Interviewer: The target is prefoldin subunit alpha from Methanobrevibacter: MEDQQKLQQILSQLEVYKQQSELYKTQIDAVQASLAEIKILESTLDDISGKDTIETLVPLGAGSFINAEIKNEDKVIMSLGSGVAVSKTFAEAKETTAAQKKELEETLDKLFADLQQITDIVAQLSPQAEQLMAKAQAQMGQPLY

The starting design is a 63-residue minibinder: SMAYAMIAEMLDDEQLESLIRFLKRRIRENPDSPQNEKNAEFLYISVEELAERHGSFPDYFSQ

This is the structural model for those sequences.
Amino acid sequence: MEDQQKLQQILSQLEVYKQQSELYKTQIDAVQASLAEIKILESTLDDISGKDTIETLVPLGAGSFINAEIKNEDKVIMSLGSGVAVSKTFAEAKETTAAQKKELEETLDKLFADLQQITDIVAQLSPQAEQLMAKAQAQMGQPLY
Amino acid sequence: SMAYAMIAEMLDDEQLESLIRFLKRRIRENPDSPQNEKNAEFLYISVEELAERHGSFPDYFSQ
Repeated sequence: MEDQQKLQQILSQLEVYKQQSELYKTQIDAVQASLAEIKILESTLDDISGKDTIETLVPLGAGSFINAEIKNEDKVIMSLGSGVAVSKTFAEAKETTAAQKKELEETLDKLFADLQQITDIVAQLSPQAEQLMAKAQAQMGQPLY
Repeated sequence: SMAYAMIAEMLDDEQLESLIRFLKRRIRENPDSPQNEKNAEFLYISVEELAERHGSFPDYFSQ
């Protein structure tokens, strides 16, 4: 009776931690998507640095493109969010991109550290649930017949 | 542990590779940490999960 209430409490706690793990996975997904975008920007800035003109393909739709040539004026328009953008040199843009990448990498490390902490709690609680389940089965499996 | 295996199975390949890098870095930067036994276990389980998915043994443990 008391053991069955304790088992239900532990199983309820384990379900909560499972749901929290899934939320951390969702946050990790979002950070990794942002890192992928920042890495593309970093690569693009490296590719266009020092060139007078930049040849590119402009999509027309339906998988078709037209050639275009961009005049390189050593300026990148970077979004600050909330509809605000600033003009930066390529050197300034590379520095900002590196700082944003580092911040996202630190956020990812924190998310994995938090996920590991939840996992350690689950590892501590799961044997208790298994013990109580085995005890309950032994008590019900002892025949009164 | 079974809990580490459950978490490793939940993650996609990119997330699992990122977790492996995180665990390697944590062990390398904190060589005297009492948590490194758990970190090494989680690392081993994560690498085994990734290898099982791809049918090959990655060189995460090679010198």

Where do they meet?

Designer: On a helical surface of the target, spanning S21 to Q32 and D109 to A123. The structures and all changes in binding are computed, with no measurement to confirm them. Each round is compared with the parent, the best design so far.

Interviewer: True or false: the binder carrying A3→I and R25→Y binds less tightly than the parent.

Designer: True, it is predicted to bind far less tightly. In the parent, A3 nestles against target V122 and A123, and R25 forms a salt bridge with target D109. The variant cannot be placed reliably. Crowding by isoleucine, the lost charge, or both could be responsible.

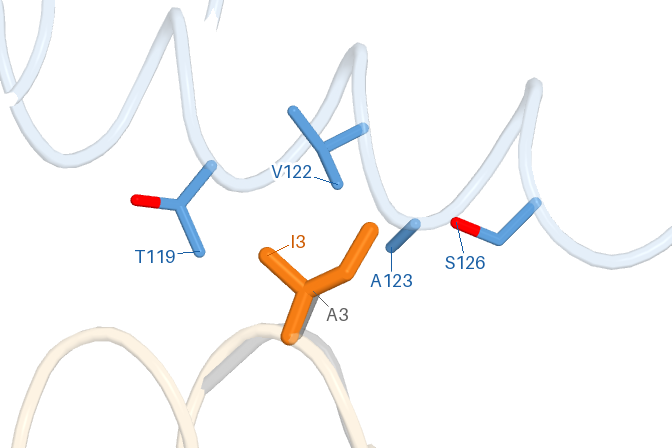
A3→I overlaid on the parent's pose near target V122 and A123, with the old side chain gray, the new one orange and target residues blue. Dashes in these pictures mark polar contacts in a single prediction; the description keeps to bonds found in a majority of the models.

Interviewer: Does R25→H alone gain or lose affinity?

Designer: It loses predicted affinity. The salt bridge to target D109 disappears and nothing lasting replaces it. Histidine is shorter and mostly uncharged, so arginine's reach and charge probably matter.

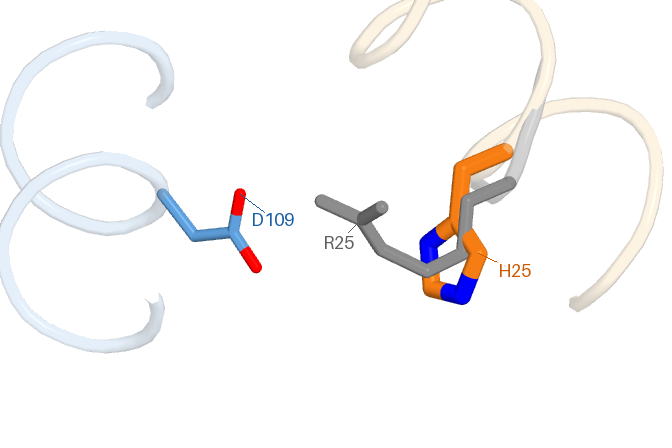
R25→H with target D109.

Interviewer: Do Y4→R and R26→L favour binding?

Designer: They strongly disfavour it in the prediction. The parent's Y4 lies against target T119 and hydrogen-bonds to D120, while R26 hydrogen-bonds to target Q116. The variant gives up an aromatic ring and a polar partner together and has no dependable pose, so I can't divide the blame.

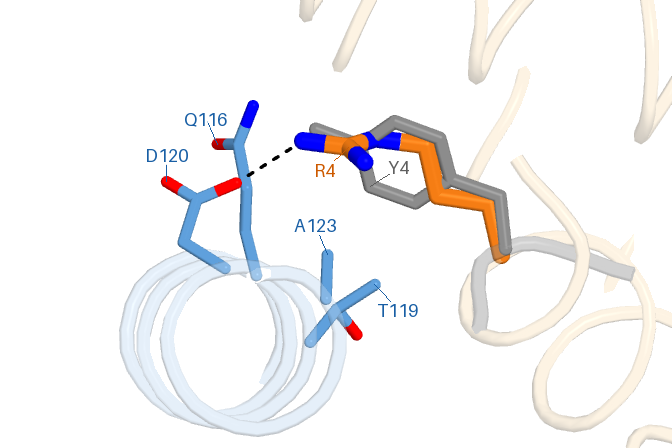
Y4→R with target Q116, T119, D120 and A123.

Interviewer: Is Q35→K beneficial, detrimental or neutral?

Designer: Neutral, as modelled. Neither side chain keeps contact with the target from this spot on the binder's third helix. The starting design remains the parent.

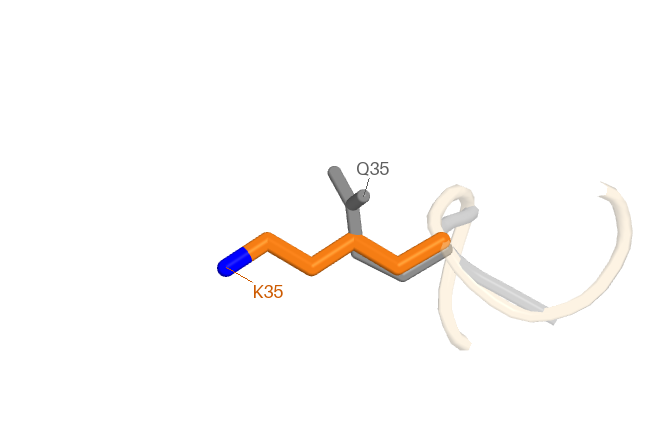
Q35→K, with no target residue near enough to draw.

Interviewer: True or false: S18→G with L19→I weakens binding.

Designer: True, predicted binding is weaker. Glycine loses serine's hydrogen bond to target Q32 and only grazes F112. Isoleucine still meets F112, as leucine does, and binder L11 picks up target L115. Either mutation could carry the cost.

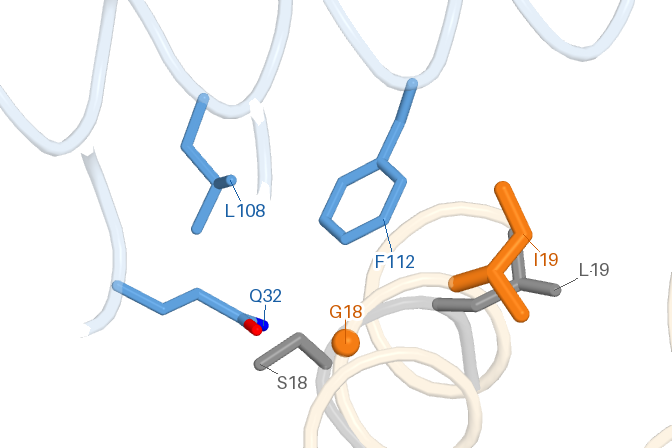
S18→G and L19→I with target Q32, L108 and F112.

Interviewer: Does S18→A gain or lose affinity?

Designer: It gains predicted affinity and becomes the parent. Alanine keeps the contact with target F112 and gives up the hydrogen bond to Q32, so that bond appears dispensable. Dropping a hydroxyl beside an aromatic ring may help.

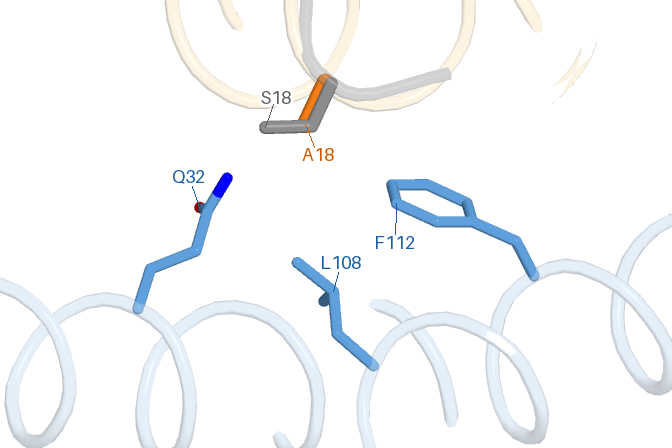
S18→A with target Q32, L108 and F112.

Interviewer: How do I7→Q and K38→N affect binding?

Designer: They are predicted to disfavour it. Glutamine keeps isoleucine's contacts with target L115 and T119 and adds hydrogen bonds to S21 and T119. Asparagine loses lysine's faint touch on target D120. Burying a long polar side chain may cost more than its bonds repay, though the pairing leaves that uncertain.

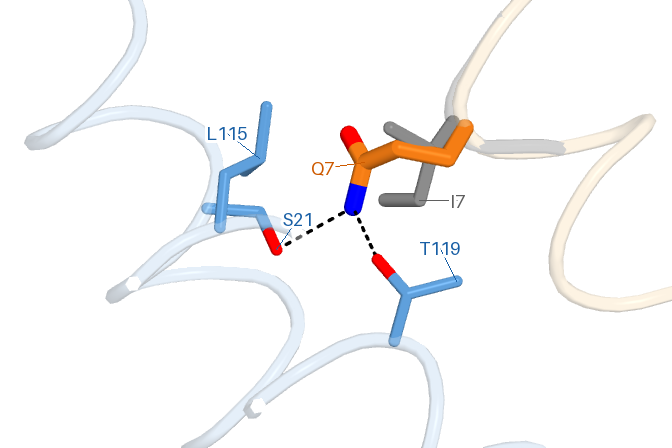
I7→Q with target S21, L115 and T119.

Interviewer: Which label fits A18→G with A40→R?

Designer: Beneficial, by prediction, and both carry forward. Glycine only skims target Q32 and F112, and position 40 has no stable target contact before or after. Binder L11 gains target L115 and binder F42 gains T119, while binder Q15 loses its bond to D29. The interface may settle differently, but neither mutation can claim the credit. Since G18 also appears in the weaker L19→I variant, its partner mutation may matter.

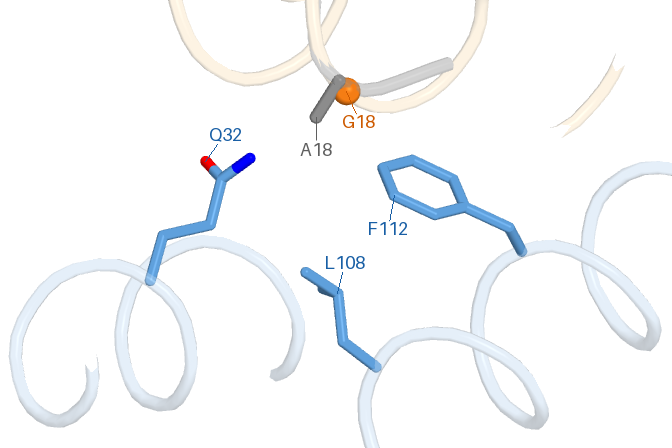
A18→G with target Q32, L108 and F112.

Interviewer: True or false: K38→R binds less tightly.

Designer: False; computed binding is roughly equal, and the parent stays. Lysine brushes target D120, and arginine brushes D120 and Q124. Such glancing contacts seem to count for little.

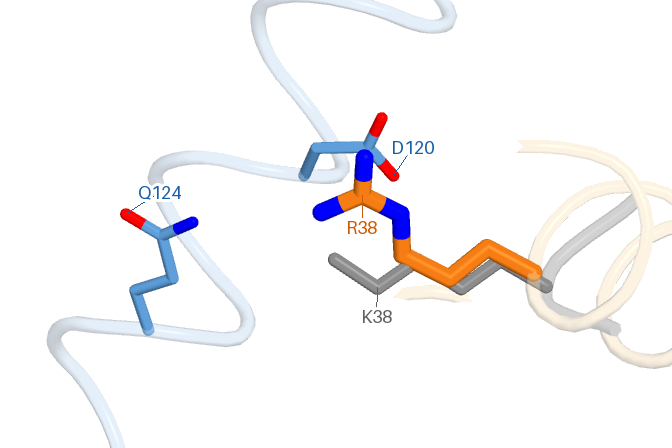
K38→R with target D120 and Q124.

Interviewer: Does Q15→M gain or lose affinity?

Designer: It loses affinity in the prediction. Glutamine hydrogen-bonds to target K25, including its backbone, and rests against K25 and I28. Methionine keeps that packing and touches D29, but lacks the amide for those bonds, which likely explains the loss.

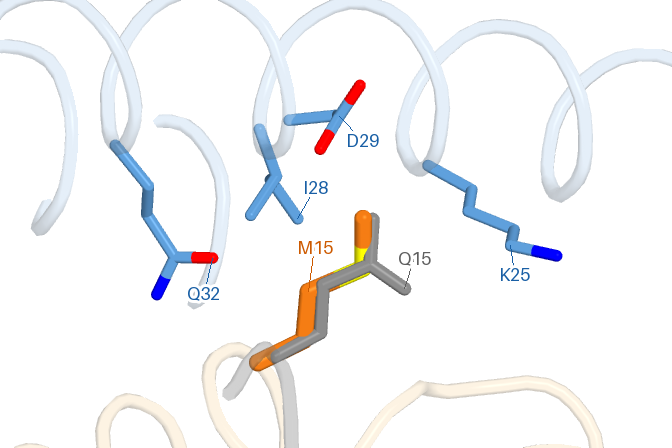
Q15→M with target K25, I28, D29 and Q32.

Interviewer: Do F22→V and N39→D favour binding?

Designer: They heavily disfavour predicted binding, leaving no trustworthy pose. The parent's F22 covers target D109, F112 and A113, and N39 hydrogen-bonds to target Q116. Valine is probably too small to span that patch, and aspartate brings negative charge toward an acidic surface. Either could do the damage.

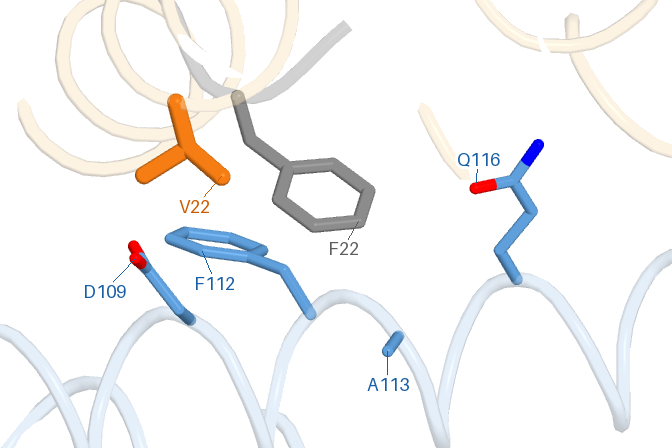
F22→V with target D109, F112, A113 and Q116.

Interviewer: Choose a label for R26→E with Q35→L.

Designer: Detrimental, by a large predicted margin. In this parent, R26 only grazes target A113 and Q116, and Q35 grazes D120; neither replacement holds a contact. Such small losses hardly explain the drop. Reversing a charge on the side facing target D109 might, but that is an inference.

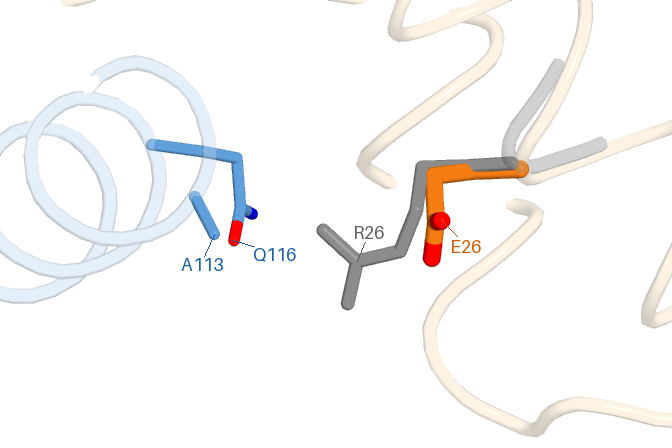
R26→E with target A113 and Q116.

Interviewer: True or false: I7→T weakens binding.

Designer: False; it is predicted to bind more tightly and becomes the parent. Threonine stays against target L115 and turns the packing with T119 into a hydrogen bond. Binder Q15 stops packing against target K25, and binder F42 leaves T119. Glutamine also bonds to T119, so threonine's advantage may lie in its compact, branched shape.

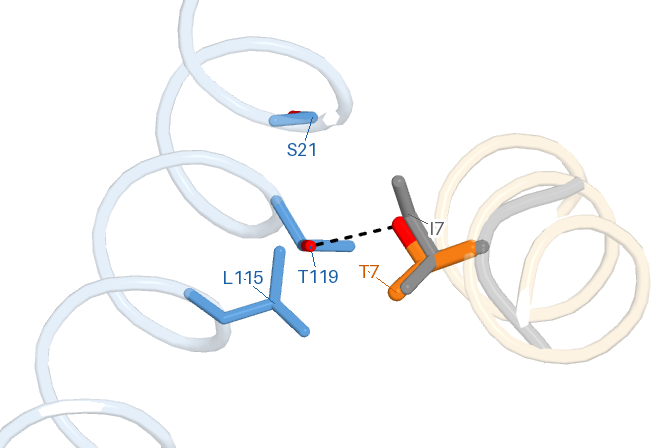
I7→T with target S21, L115 and T119.

Interviewer: Do Q35→K and K38→S gain or lose affinity?

Designer: Neither; predicted affinity is conserved, and the parent stands. Position 35 brushes target D120 either way, while serine gives up lysine's light touch there. Both positions look peripheral.

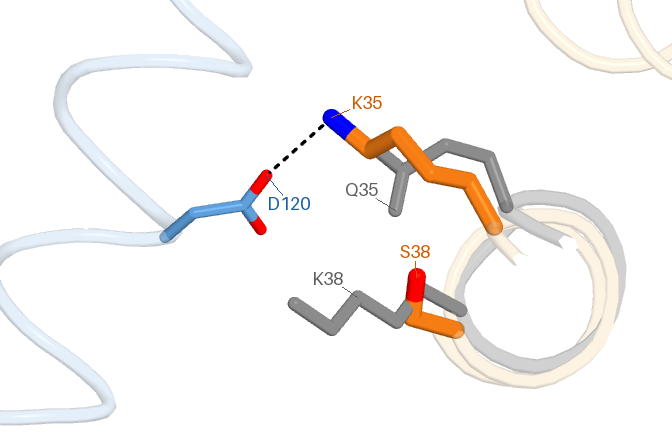
Q35→K and K38→S with target D120.

Interviewer: Does Q15→N favour binding?

Designer: It disfavours binding, as computed. The shorter amide still meets target I28 but bonds to D29 and Q32 instead of K25, and binder E14 loses its backbone hydrogen bond to Q32. Taken with methionine, this suggests the position needs both glutamine's amide and its length.

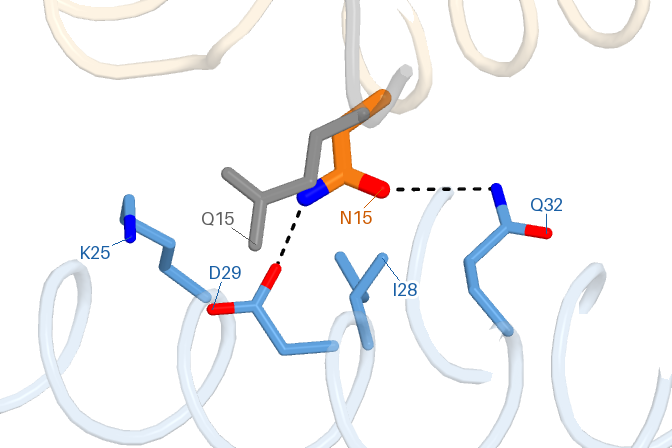
Q15→N with target K25, I28, D29 and Q32.

Interviewer: Which label fits F57→P?

Designer: Neutral, in the prediction, and it is not kept. This binder loop position makes no sustained target contact with either residue.

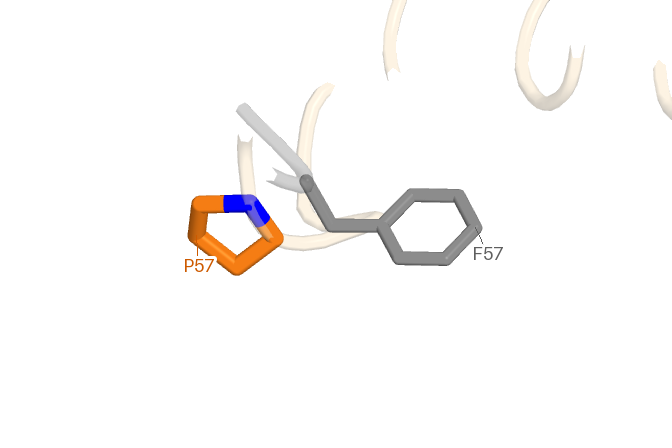
F57→P, with no target residue close enough to show.

Interviewer: True or false: Q35→N binds less tightly.

Designer: False; modelled binding is about the same, so the parent stays. Shortening the side chain removes only a marginal contact with target D120.

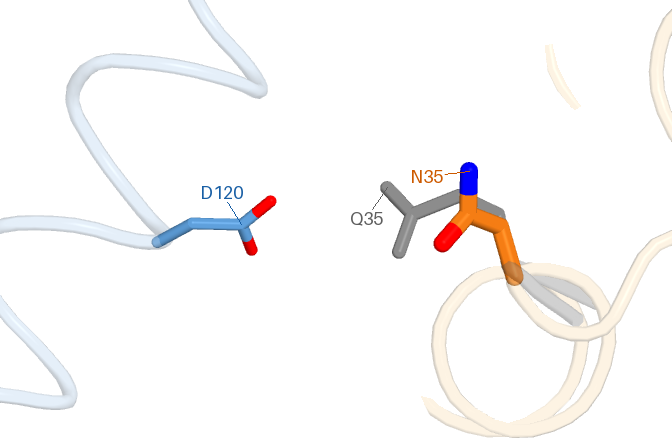
Q35→N with target D120.

Interviewer: Which design is best overall?

Designer: The one carrying I7→T, S18→G and A40→R. Its modelled interface is confident, and it is predicted to bind far better than the start.

Its sequence is: SMAYAMTAEMLDDEQLEGLIRFLKRRIRENPDSPQNEKNREFLYISVEELAERHGSFPDYFSQ

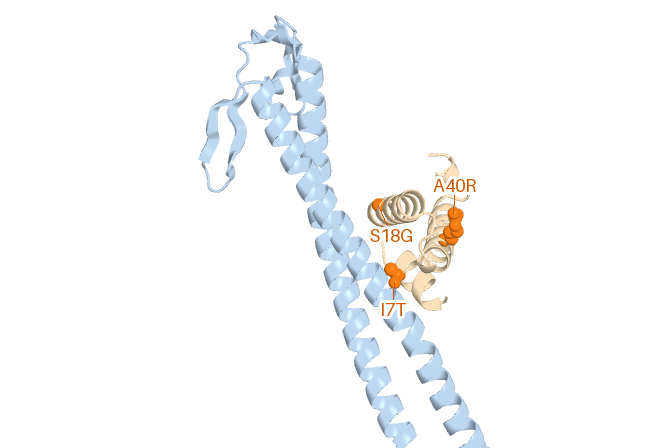
The final complex, with the target pale blue, the binder pale orange and side chains differing from the start as orange spheres.

Interviewer: What does this target want from a binder?

Designer: The predictions favour a nonpolar core with well-placed polar partners. Binder L19 and F22 cover target F112, L11 meets L115, and M10 lies across S21, E22 and K25. Single mutations support arginine at binder position 25 for target D109, glutamine at 15 for K25, compact threonine at 7 for L115 and T119, and a small residue without a hydroxyl at 18.

The predictions also favour keeping the binder's small A3, aromatic Y4 and F22, leucine at 19, positive R26 and the N39 amide, though these change only in pairs. Binder positions 35, 38 and 57 look tolerant. Avoid removing the charge that faces target D109, be wary of adding acids near it, and don't assume extra hydrogen bonds improve predicted binding.